# Varying a minibinder against a Bifidobacterium AbiEi domain protein

The target is an AbiEi antitoxin C-terminal domain-containing protein from Bifidobacterium: MGRTRCCYRRLMIYATISSPQAARTALPSSTLPTAAASASRTPFRAPLNMPSHMPPAVLKARDLPGPMILHRLAFVGAVRKLDNASAYLTEDANTLYGRGAIVRSVAPYGTICCAVTAAWVWLGGEFPKTIDIVSTSHFRTLTYGRKIRVFNRNAPAEHLTSIGDLRITTPQRTACDIALLSEEEAGDIYANEMVCALMETYGFRPTDCLDILAANRFWQNSPRAKQFFRIIEHCF

The starting minibinder has 79 residues: MDPDVRLLFRAGRRVAELAAETDDSDRIARVAYDELARDEGYSIEQARKYARLRLFALIRARAREAHPFSDDDRARRYR

Co-folded model of the target and the binder:
């Protein structure tokens, strides 16, 4: 029976194509080039200075010399389309900071990324079908053909971090948000696989998520989310 | 190959080469697009857009282990 966990961990390997992020155990890298690795790569791989003017990470067809250019770039795999008029560089989606910049360009200014959208930033993979944010406001306008899905649960500072200029929920809070999704909100995502990928990649445990849920008992679906993490904990 | 696809790939190669020599992103962009604009069939506006696009992707790729949230990273992120 403990071998069933191995099947779910195979799907976590699928997530590794997205980012060089380390889980504490499976990816102890937190992607720490240790001191030795850092020393050997610093002269050739030092961070570049931030440019004085940064355009958005999203390419728009109207900003290109012709309407067919975006489609041609997508055909050769240089970009991935968000809709018929916009795309992002495929190479930009292969890095944590690239995915962060893409979501910052897509999401409303000044908002906090959460849930399935945050999971895409942390893990990569297929771009999300909704733009998930923490807010008390409601948004009715589509962005890049996607609904802005608003989550009204509080997000204290310990649930938040930044990826570049993107405000985003931590991997553990992101996992909680995924486990709290209703069946309708989840749609066709595989919540257990996504949560397991977050834990493996970023090195947190089901108890970290249970602690968040215990501090927030009145969140809708909290009992089901607690059971979800208790089951996962027993399987590890 | 489509000229715009070629320009995008050439911009990426040139930006990466310049980034091996300096960390000044604004200089990298200017030198790259000036060189790309000399090629026939590219406007300076196209060359600039593609050079900056590839440069920004490179900047993000070199944001060294912009630190996935682990138990150790949690402590660092809440300093």
């Amino acid at each position: 029976m403990g071998r069933t966990r191995c099947c779910y961990r195979r799907l976590m390997i699928y997530a590794t194509i997205s980012s060089p992020q380390a889980a504490r155990t499976a990816l102890p890298s937190s992607t720490l080039p240790t001191a030795a690795a850092s020393a050997s790569r610093t002269p050739f791989r030092a961070p570049l200075n931030m440019p004085s003017h940064m355009p958005p990470a999203v390419l728009k067809a109207r900003d290109l010399p012709g309407p067919m250019i975006l489609h041609r770039l997508a055909f050769v795999g240089a970009v991935r389309k968000l809709d018929n008029a916009s795309a992002y560089l495929t190479e930009d989606a292969n890095t944590l900071y690239g995915r962060g910049a893409i979501v910052r360009s897509v999401a409303p200014y000044g908002t906090i990324c959460c849930a399935v959208t945050a999971a895409w930033v942390w893990l990569g993979g297929e771009f999300p079908k909704t733009i998930d944010i923490v807010s008390t406001s409601h948004f009715r306008t589509l962005t890049y053909g996607r609904k802005i899905r608003v989550f009204n649960r509080n997000a204290p500072a310990e649930h938040l971090t930044s990826i570049g200029d993107l405000r985003i929920t931590t991997p553990q809070r992101t996992a909680c948000d995924i486990a709290l999704l209703s069946e309708e909100e989840a749609g066709d995502i595989y919540a257990n696989e996504m949560v397991c990928a977050l834990m493996e990649t970023y090195g947190f445990r089901p108890t970290d998520c249970l602690d968040i849920l215990a501090a927030n008992r009145f969140w809708q679906n909290s009992p089901r989310a607690k059971q979800f993490f208790r089951i996962i904990e027993h399987c590890f | 190959m489509d000229p715009d696809v070629r320009l995008l790939f050439r911009a990426g190669r040139r930006v990466a080469e310049l980034a091996a020599e300096t960390d000044d992103s604004d200089r990298i962009a200017r030198v790259a697009y000036d060189e790309l604009a000399r090629d026939e069939g590219y406007s300076i506006e196209q060359a600039r857009k593609y050079a900056r696009l590839r440069l920004f992707a490179l900047i993000r790729a070199r944001a060294r282990e912009a630190h996935p949230f682990s138990d150790d990273d949690r402590a660092r992120r809440y300093r």

The site includes a long target loop around Leu48 and Pro51, a nonpolar patch around Leu73 and Leu89, and the acidic pair Glu91 and Asp92. The binder meets it mainly through helices 1 and 3. All structures and binding effects here are computed predictions, not experimental results.

Each variant is compared with the parent sequence, the best design so far, and its mutations carry forward only where stated. Target residues are identified as such; all others are the binder's.

## Helix 3 and the tail

The first variant has histidine in place of Arg60, which forms a salt bridge with target Asp92 and lies against target Tyr97, Gly98 and Ala101. This is expected to reduce affinity greatly, and no reliable binding arrangement emerges. Histidine, shorter and mostly uncharged, probably cannot replace arginine's reach and charge.

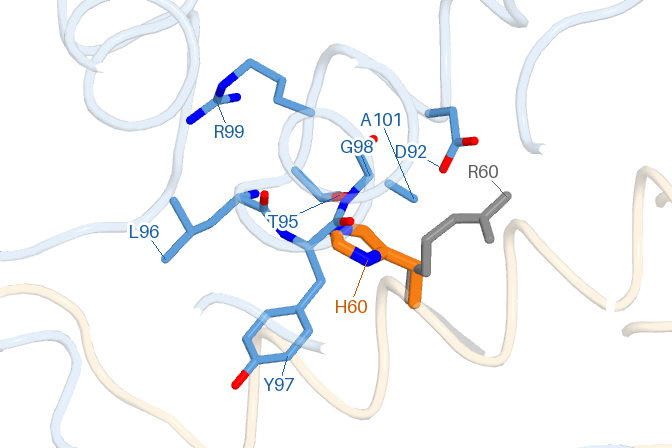
Histidine (orange) in place of Arg60 (gray), overlaid on the parent pose near target Asp92 and Tyr97 (blue). In every panel, a dashed line is a polar contact in that particular model; some don't hold up in repeat predictions, and the text doesn't count them.

Next comes isoleucine in place of Leu53, which rests on target Leu59 and Leu89. Predicted affinity is essentially unchanged. The binder shifts but keeps both contacts, suggesting that either branched hydrocarbon suits these leucines.

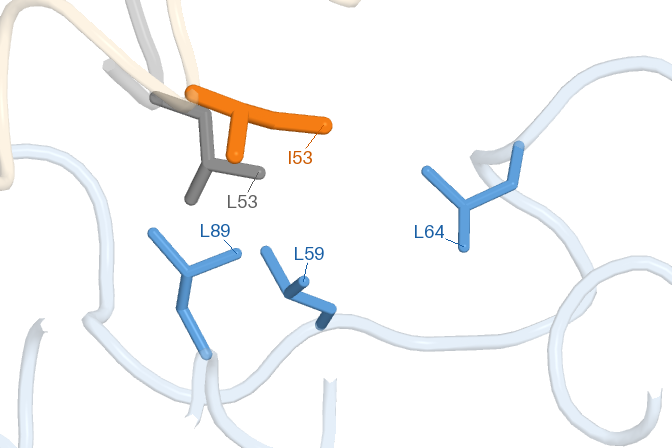
Isoleucine in place of Leu53, with target Leu59, Leu64 and Leu89.

Histidine in place of Arg54, the salt-bridge partner of target Glu91, is paired with asparagine in place of His67, which has no stable target contact. The modelled interaction gets much weaker, leaving the binder's placement uncertain. Losing the charge pair is a plausible cause, though neither mutation is tested alone.

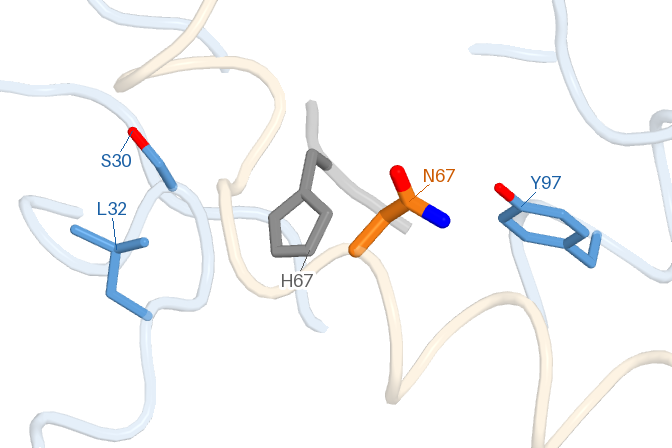
Asparagine in place of His67, overlaid on the parent pose near target Ser30, Leu32 and Tyr97.

Another variant has glutamine in place of Ala57, which sits against target Glu91 and Asp92, and glutamate in place of Phe69, which meets target Trp122, Thr170 and Pro171. A large reduction in affinity is expected, with no dependable complex to inspect. A longer side chain at 57 or a charge at a nonpolar contact could be responsible.

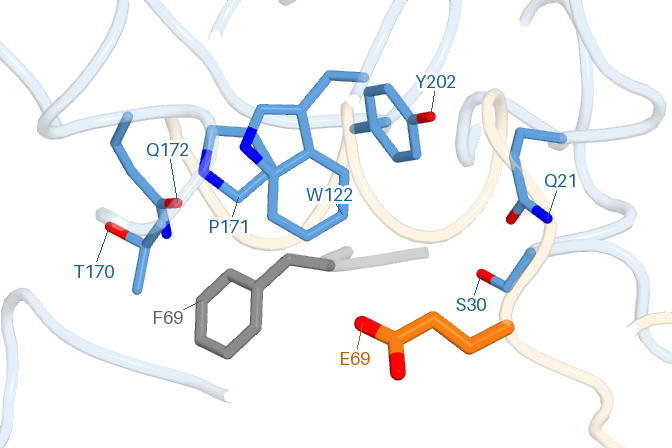
Glutamate in place of Phe69, overlaid on the parent pose near target Trp122, Thr170 and Pro171.

## Helix 1 and the amino terminus

Phenylalanine in place of Leu8 alters a residue that only grazes target Leu73, Ala78 and Leu89. The modelled interaction gets stronger, and Phe8 joins the parent sequence. The binder adjusts, seating the ring against those residues and bringing Val5 to target Arg72 and Phe9 to target Val76. The larger side chain probably fills nonpolar space that leucine leaves open.

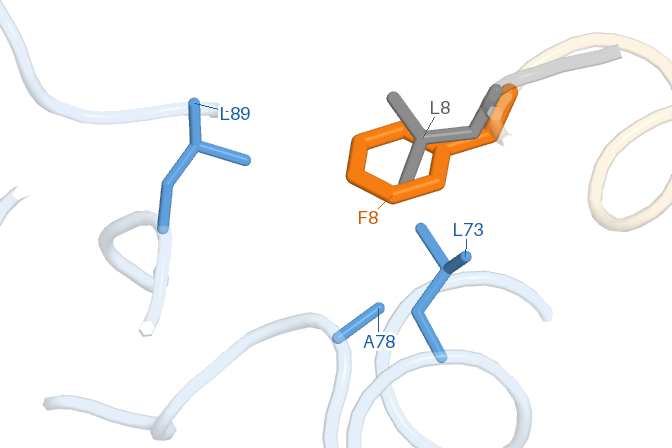
Phenylalanine in place of Leu8, with target Leu73, Ala78 and Leu89.

Tryptophan in place of Asp2 changes a salt-bridge partner of target Arg72. Expected affinity stays about level. The indole lies against target Arg72 and Phe75, while Asp4 takes over the salt bridge in the shifted complex, perhaps compensating for the lost acid.

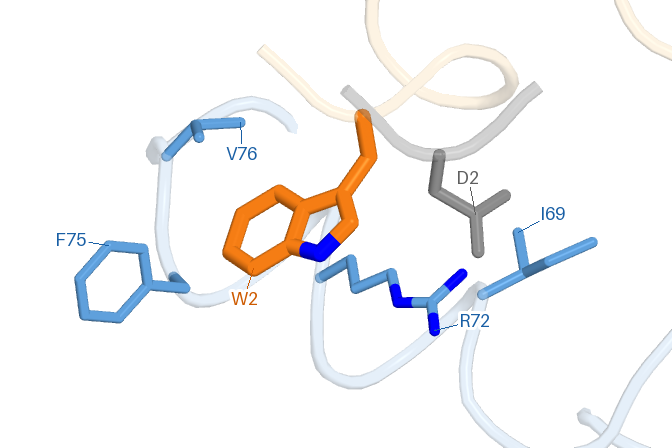
Tryptophan in place of Asp2, with target Arg72 and Phe75.

## The long target loop and its surroundings

Glutamate in place of Ala20, which lacks a steady partner, comes with threonine in place of Asp23, which touches target Leu48 and shares a backbone hydrogen bond with target Asn49. The pair is expected to enhance affinity, and both carry forward. Thr23 preserves those contacts, Glu20 brushes target Phe44, and Ser25 loses its hydrogen bonding to target Asn49. These contacts do not readily explain the gain.

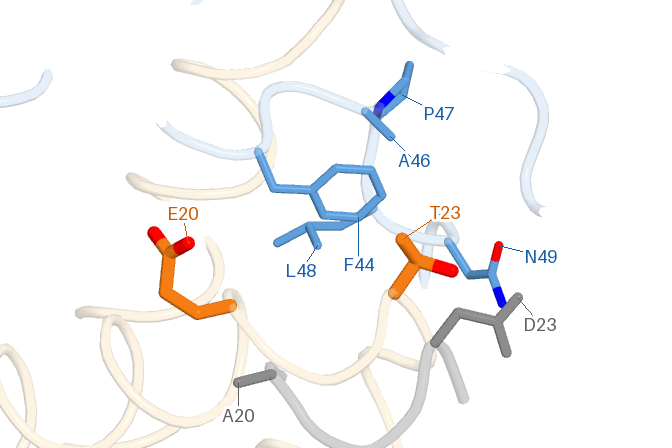
Threonine in place of Asp23 and glutamate in place of Ala20, with target Phe44, Leu48 and Asn49.

The updated parent sequence receives isoleucine in place of Leu53, still against target Leu59 and Leu89. The modelled interaction holds about steady. Both contacts survive, again suggesting interchangeable side chains, although Tyr78 leaves target Gly203.

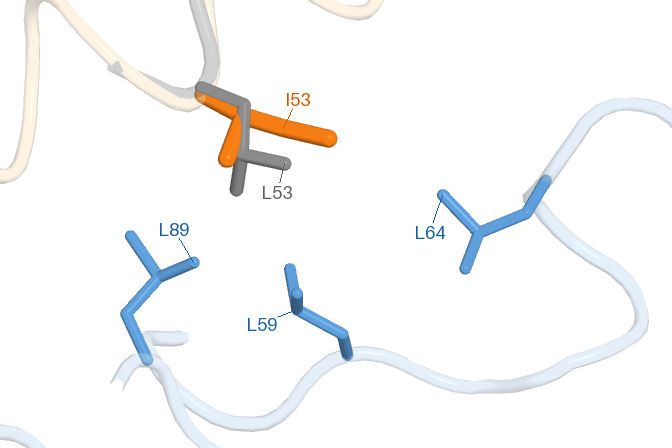
Isoleucine in place of Leu53, beside target Leu59 and Leu89.

Proline in place of Glu20, which skims target Phe44, accompanies arginine in place of Phe56, which covers target Pro51, Met54 and Pro55. The modelled interaction gets far weaker. Arg56 keeps target Met54 and Pro55, hydrogen-bonding to the latter's backbone, but loses target Pro51. Pro20 has no stable contact, and Ala19 and Thr23 leave target Leu48. Proline may distort helix 1, or arginine may suit this nonpolar stretch poorly.

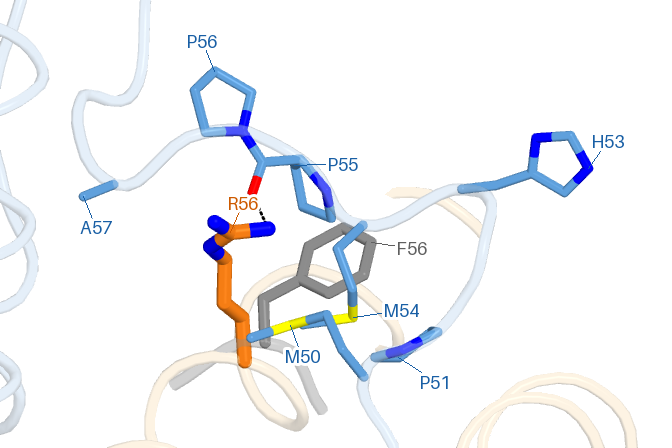
Arginine in place of Phe56, with target Pro51, Met54 and Pro55.

A broader variant has methionine in place of Phe8, Arg62 and Tyr78, plus tryptophan in place of His67. Phe8 occupies the target's Leu73 patch, and Tyr78 meets target Gly203 and Phe204. Arg62 grazes target Arg45 through Leu48, while His67 grazes target Leu96, Tyr97 and Trp122. Together these mutations are expected to reduce affinity sharply, and the binder cannot be placed reliably. Losing the Phe8 ring may contribute, but its effect is not isolated.

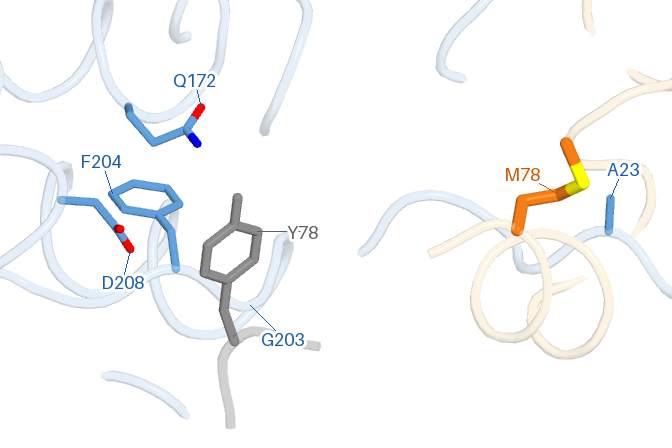
Methionine in place of Tyr78, overlaid on the parent pose near target Gly203 and Phe204.

Lysine in place of Arg62, lightly touching target Arg45 through Leu48, is combined with leucine in place of Arg79, which has no regular partner. The modelled interaction gets weaker. Neither new residue holds a contact, and Ala19 and Thr23 lose their hold on the target loop as the binder shifts. Arginine's broader tip at 62 may help position that loop.

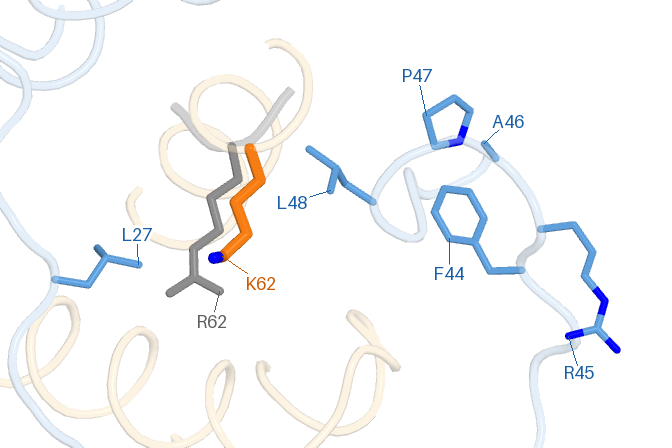
Lysine in place of Arg62, with target Arg45, Ala46, Pro47 and Leu48.

The next variant has isoleucine in place of Leu53, glycine in place of Phe56, phenylalanine in place of Ile59 and asparagine in place of the unengaged Arg79. Beforehand, Leu53 meets target Leu59 and Leu89; Phe56 meets target Pro51, Met54 and Pro55; and Ile59 meets target Leu48, Met50 and Pro51. This combination is expected to enhance affinity and becomes the parent sequence.

In the shifted complex, Gly56 scarcely reaches target Met54, but Phe59 spans target Leu48 through Pro51 as well as Met54, and Ile53 adds target Pro55. Asn79 remains unengaged. Removing one ring may make room for another a helical turn away, although no single mutation can be credited.

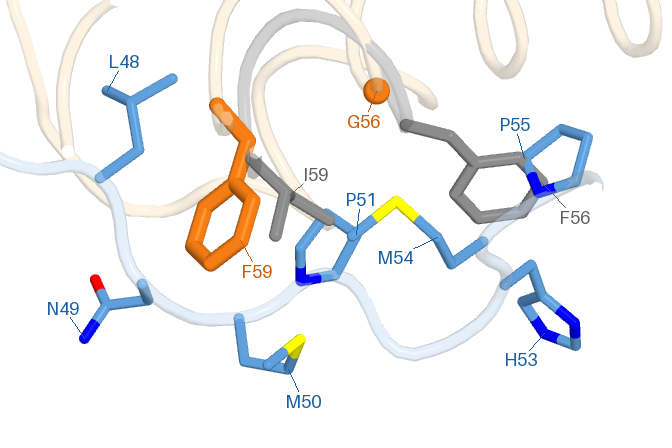
Phenylalanine in place of Ile59 and glycine in place of Phe56, with target Leu48, Pro51 and Met54.

## The middle of helix 3

Lysine goes in place of both Asp24, which brushes target Asn49, and Ala57, which sits against target Glu91. The modelled interaction gets much weaker, with no trustworthy arrangement. Nearby target acids apparently do not guarantee a benefit from positive charge, though either mutation could be responsible.

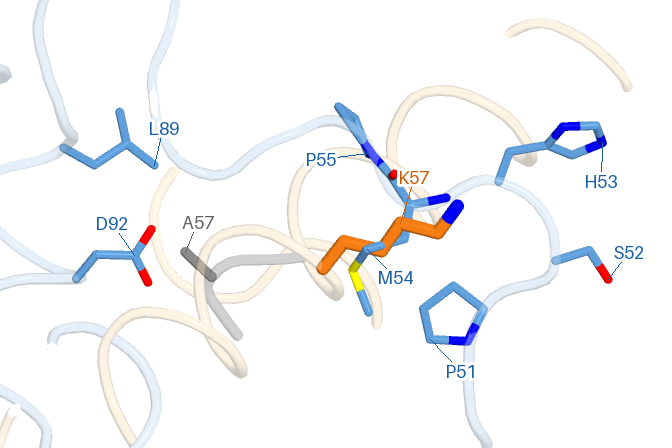
Lysine in place of Ala57, overlaid on the parent pose near target Leu89 and Asp92.

Arginine in place of Ala57, beside target Glu91, is paired with valine in place of Phe59, which spreads across the long target loop. This is expected to reduce affinity. Arg57 forms a salt bridge with target Glu91 and touches target Leu89 and Asp92, but Val59 loses target Asn49 and Met50. The reduced loop coverage may outweigh the added charge pair.

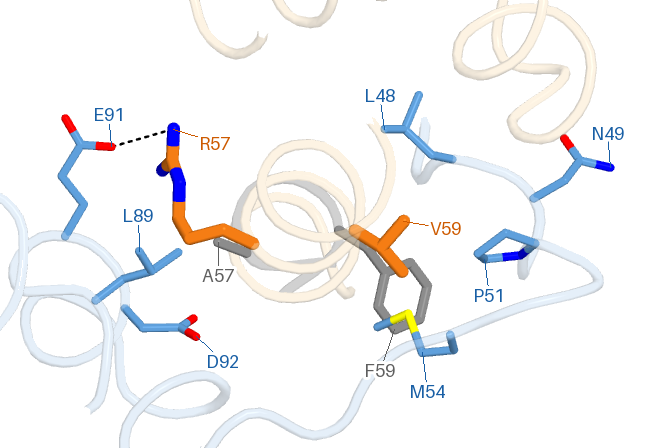
Valine in place of Phe59 and arginine in place of Ala57, with target Leu48, Pro51 and Glu91.

Tryptophan in place of Phe59, on that same loop, comes with isoleucine in place of His67, tryptophan in place of Asp71 and histidine in place of Asn79. Of these tail residues, only His67 reaches the target, faintly, at its Tyr97. Predicted affinity hardly moves. Trp59 retains most loop contacts and hydrogen-bonds to the backbone of target Leu48, while the new tail residues find no steady partners. Position 59 seems to accept either large ring.

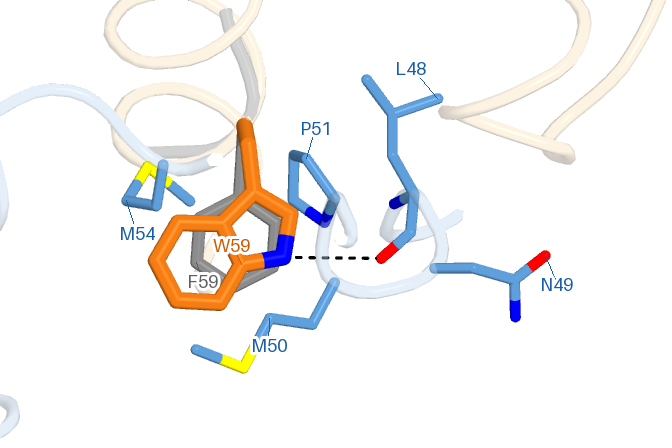
Tryptophan in place of Phe59, with target Leu48, Met50, Pro51 and Met54.

## The patch around target Leu73

Tyrosine in place of Phe8 adds a hydroxyl to the ring lying against target Leu73, Ala78 and Leu89. The modelled interaction is about as strong as before. Tyr8 keeps these contacts, though the binder shifts and Phe9 leaves target Ala78. The shared aromatic ring is probably what matters.

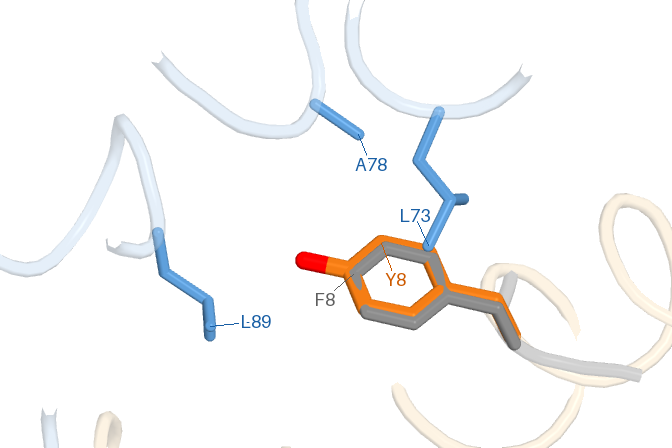
Tyrosine in place of Phe8, with target Leu73, Ala78 and Leu89.

## The whole interface

The best-ranked design carries Phe8, Glu20, Thr23, Ile53, Gly56, Phe59 and Asn79. Its interface is predicted with confidence, and its modelled interaction is far stronger than that of the starting design.

Its sequence is: MDPDVRLFFRAGRRVAELAEETTDSDRIARVAYDELARDEGYSIEQARKYARIRLGALFRARAREAHPFSDDDRARRYN

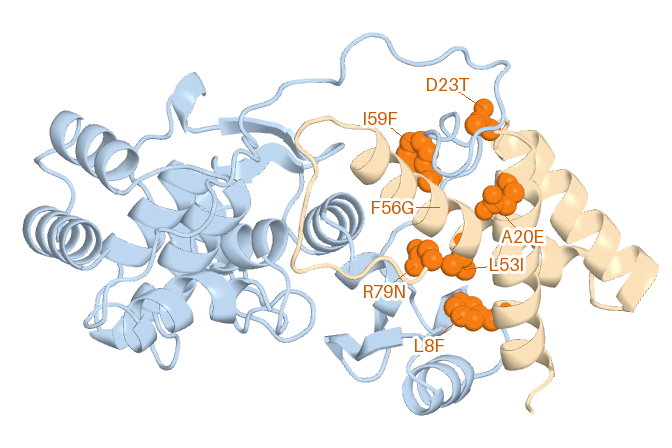
The whole complex, with the target pale blue, the binder pale orange and side chains that differ from the start as orange spheres.

Against this target, the predictions favor an aromatic ring at binder position 8 for the target's Leu73 patch, leucine or isoleucine at 53, and a large aromatic at 59 for the long target loop, accompanied here by glycine at 56. They favor keeping Arg54 and Arg60 opposite target Glu91 and Asp92, Arg62 beside the loop, and the backbone hydrogen bond from position 23 to target Asn49.

They disfavor histidine at 60. With less certainty, because the evidence comes from combined mutations, they also argue against proline at 20, histidine at 54, arginine at 56, long side chains at 57 and valine at 59.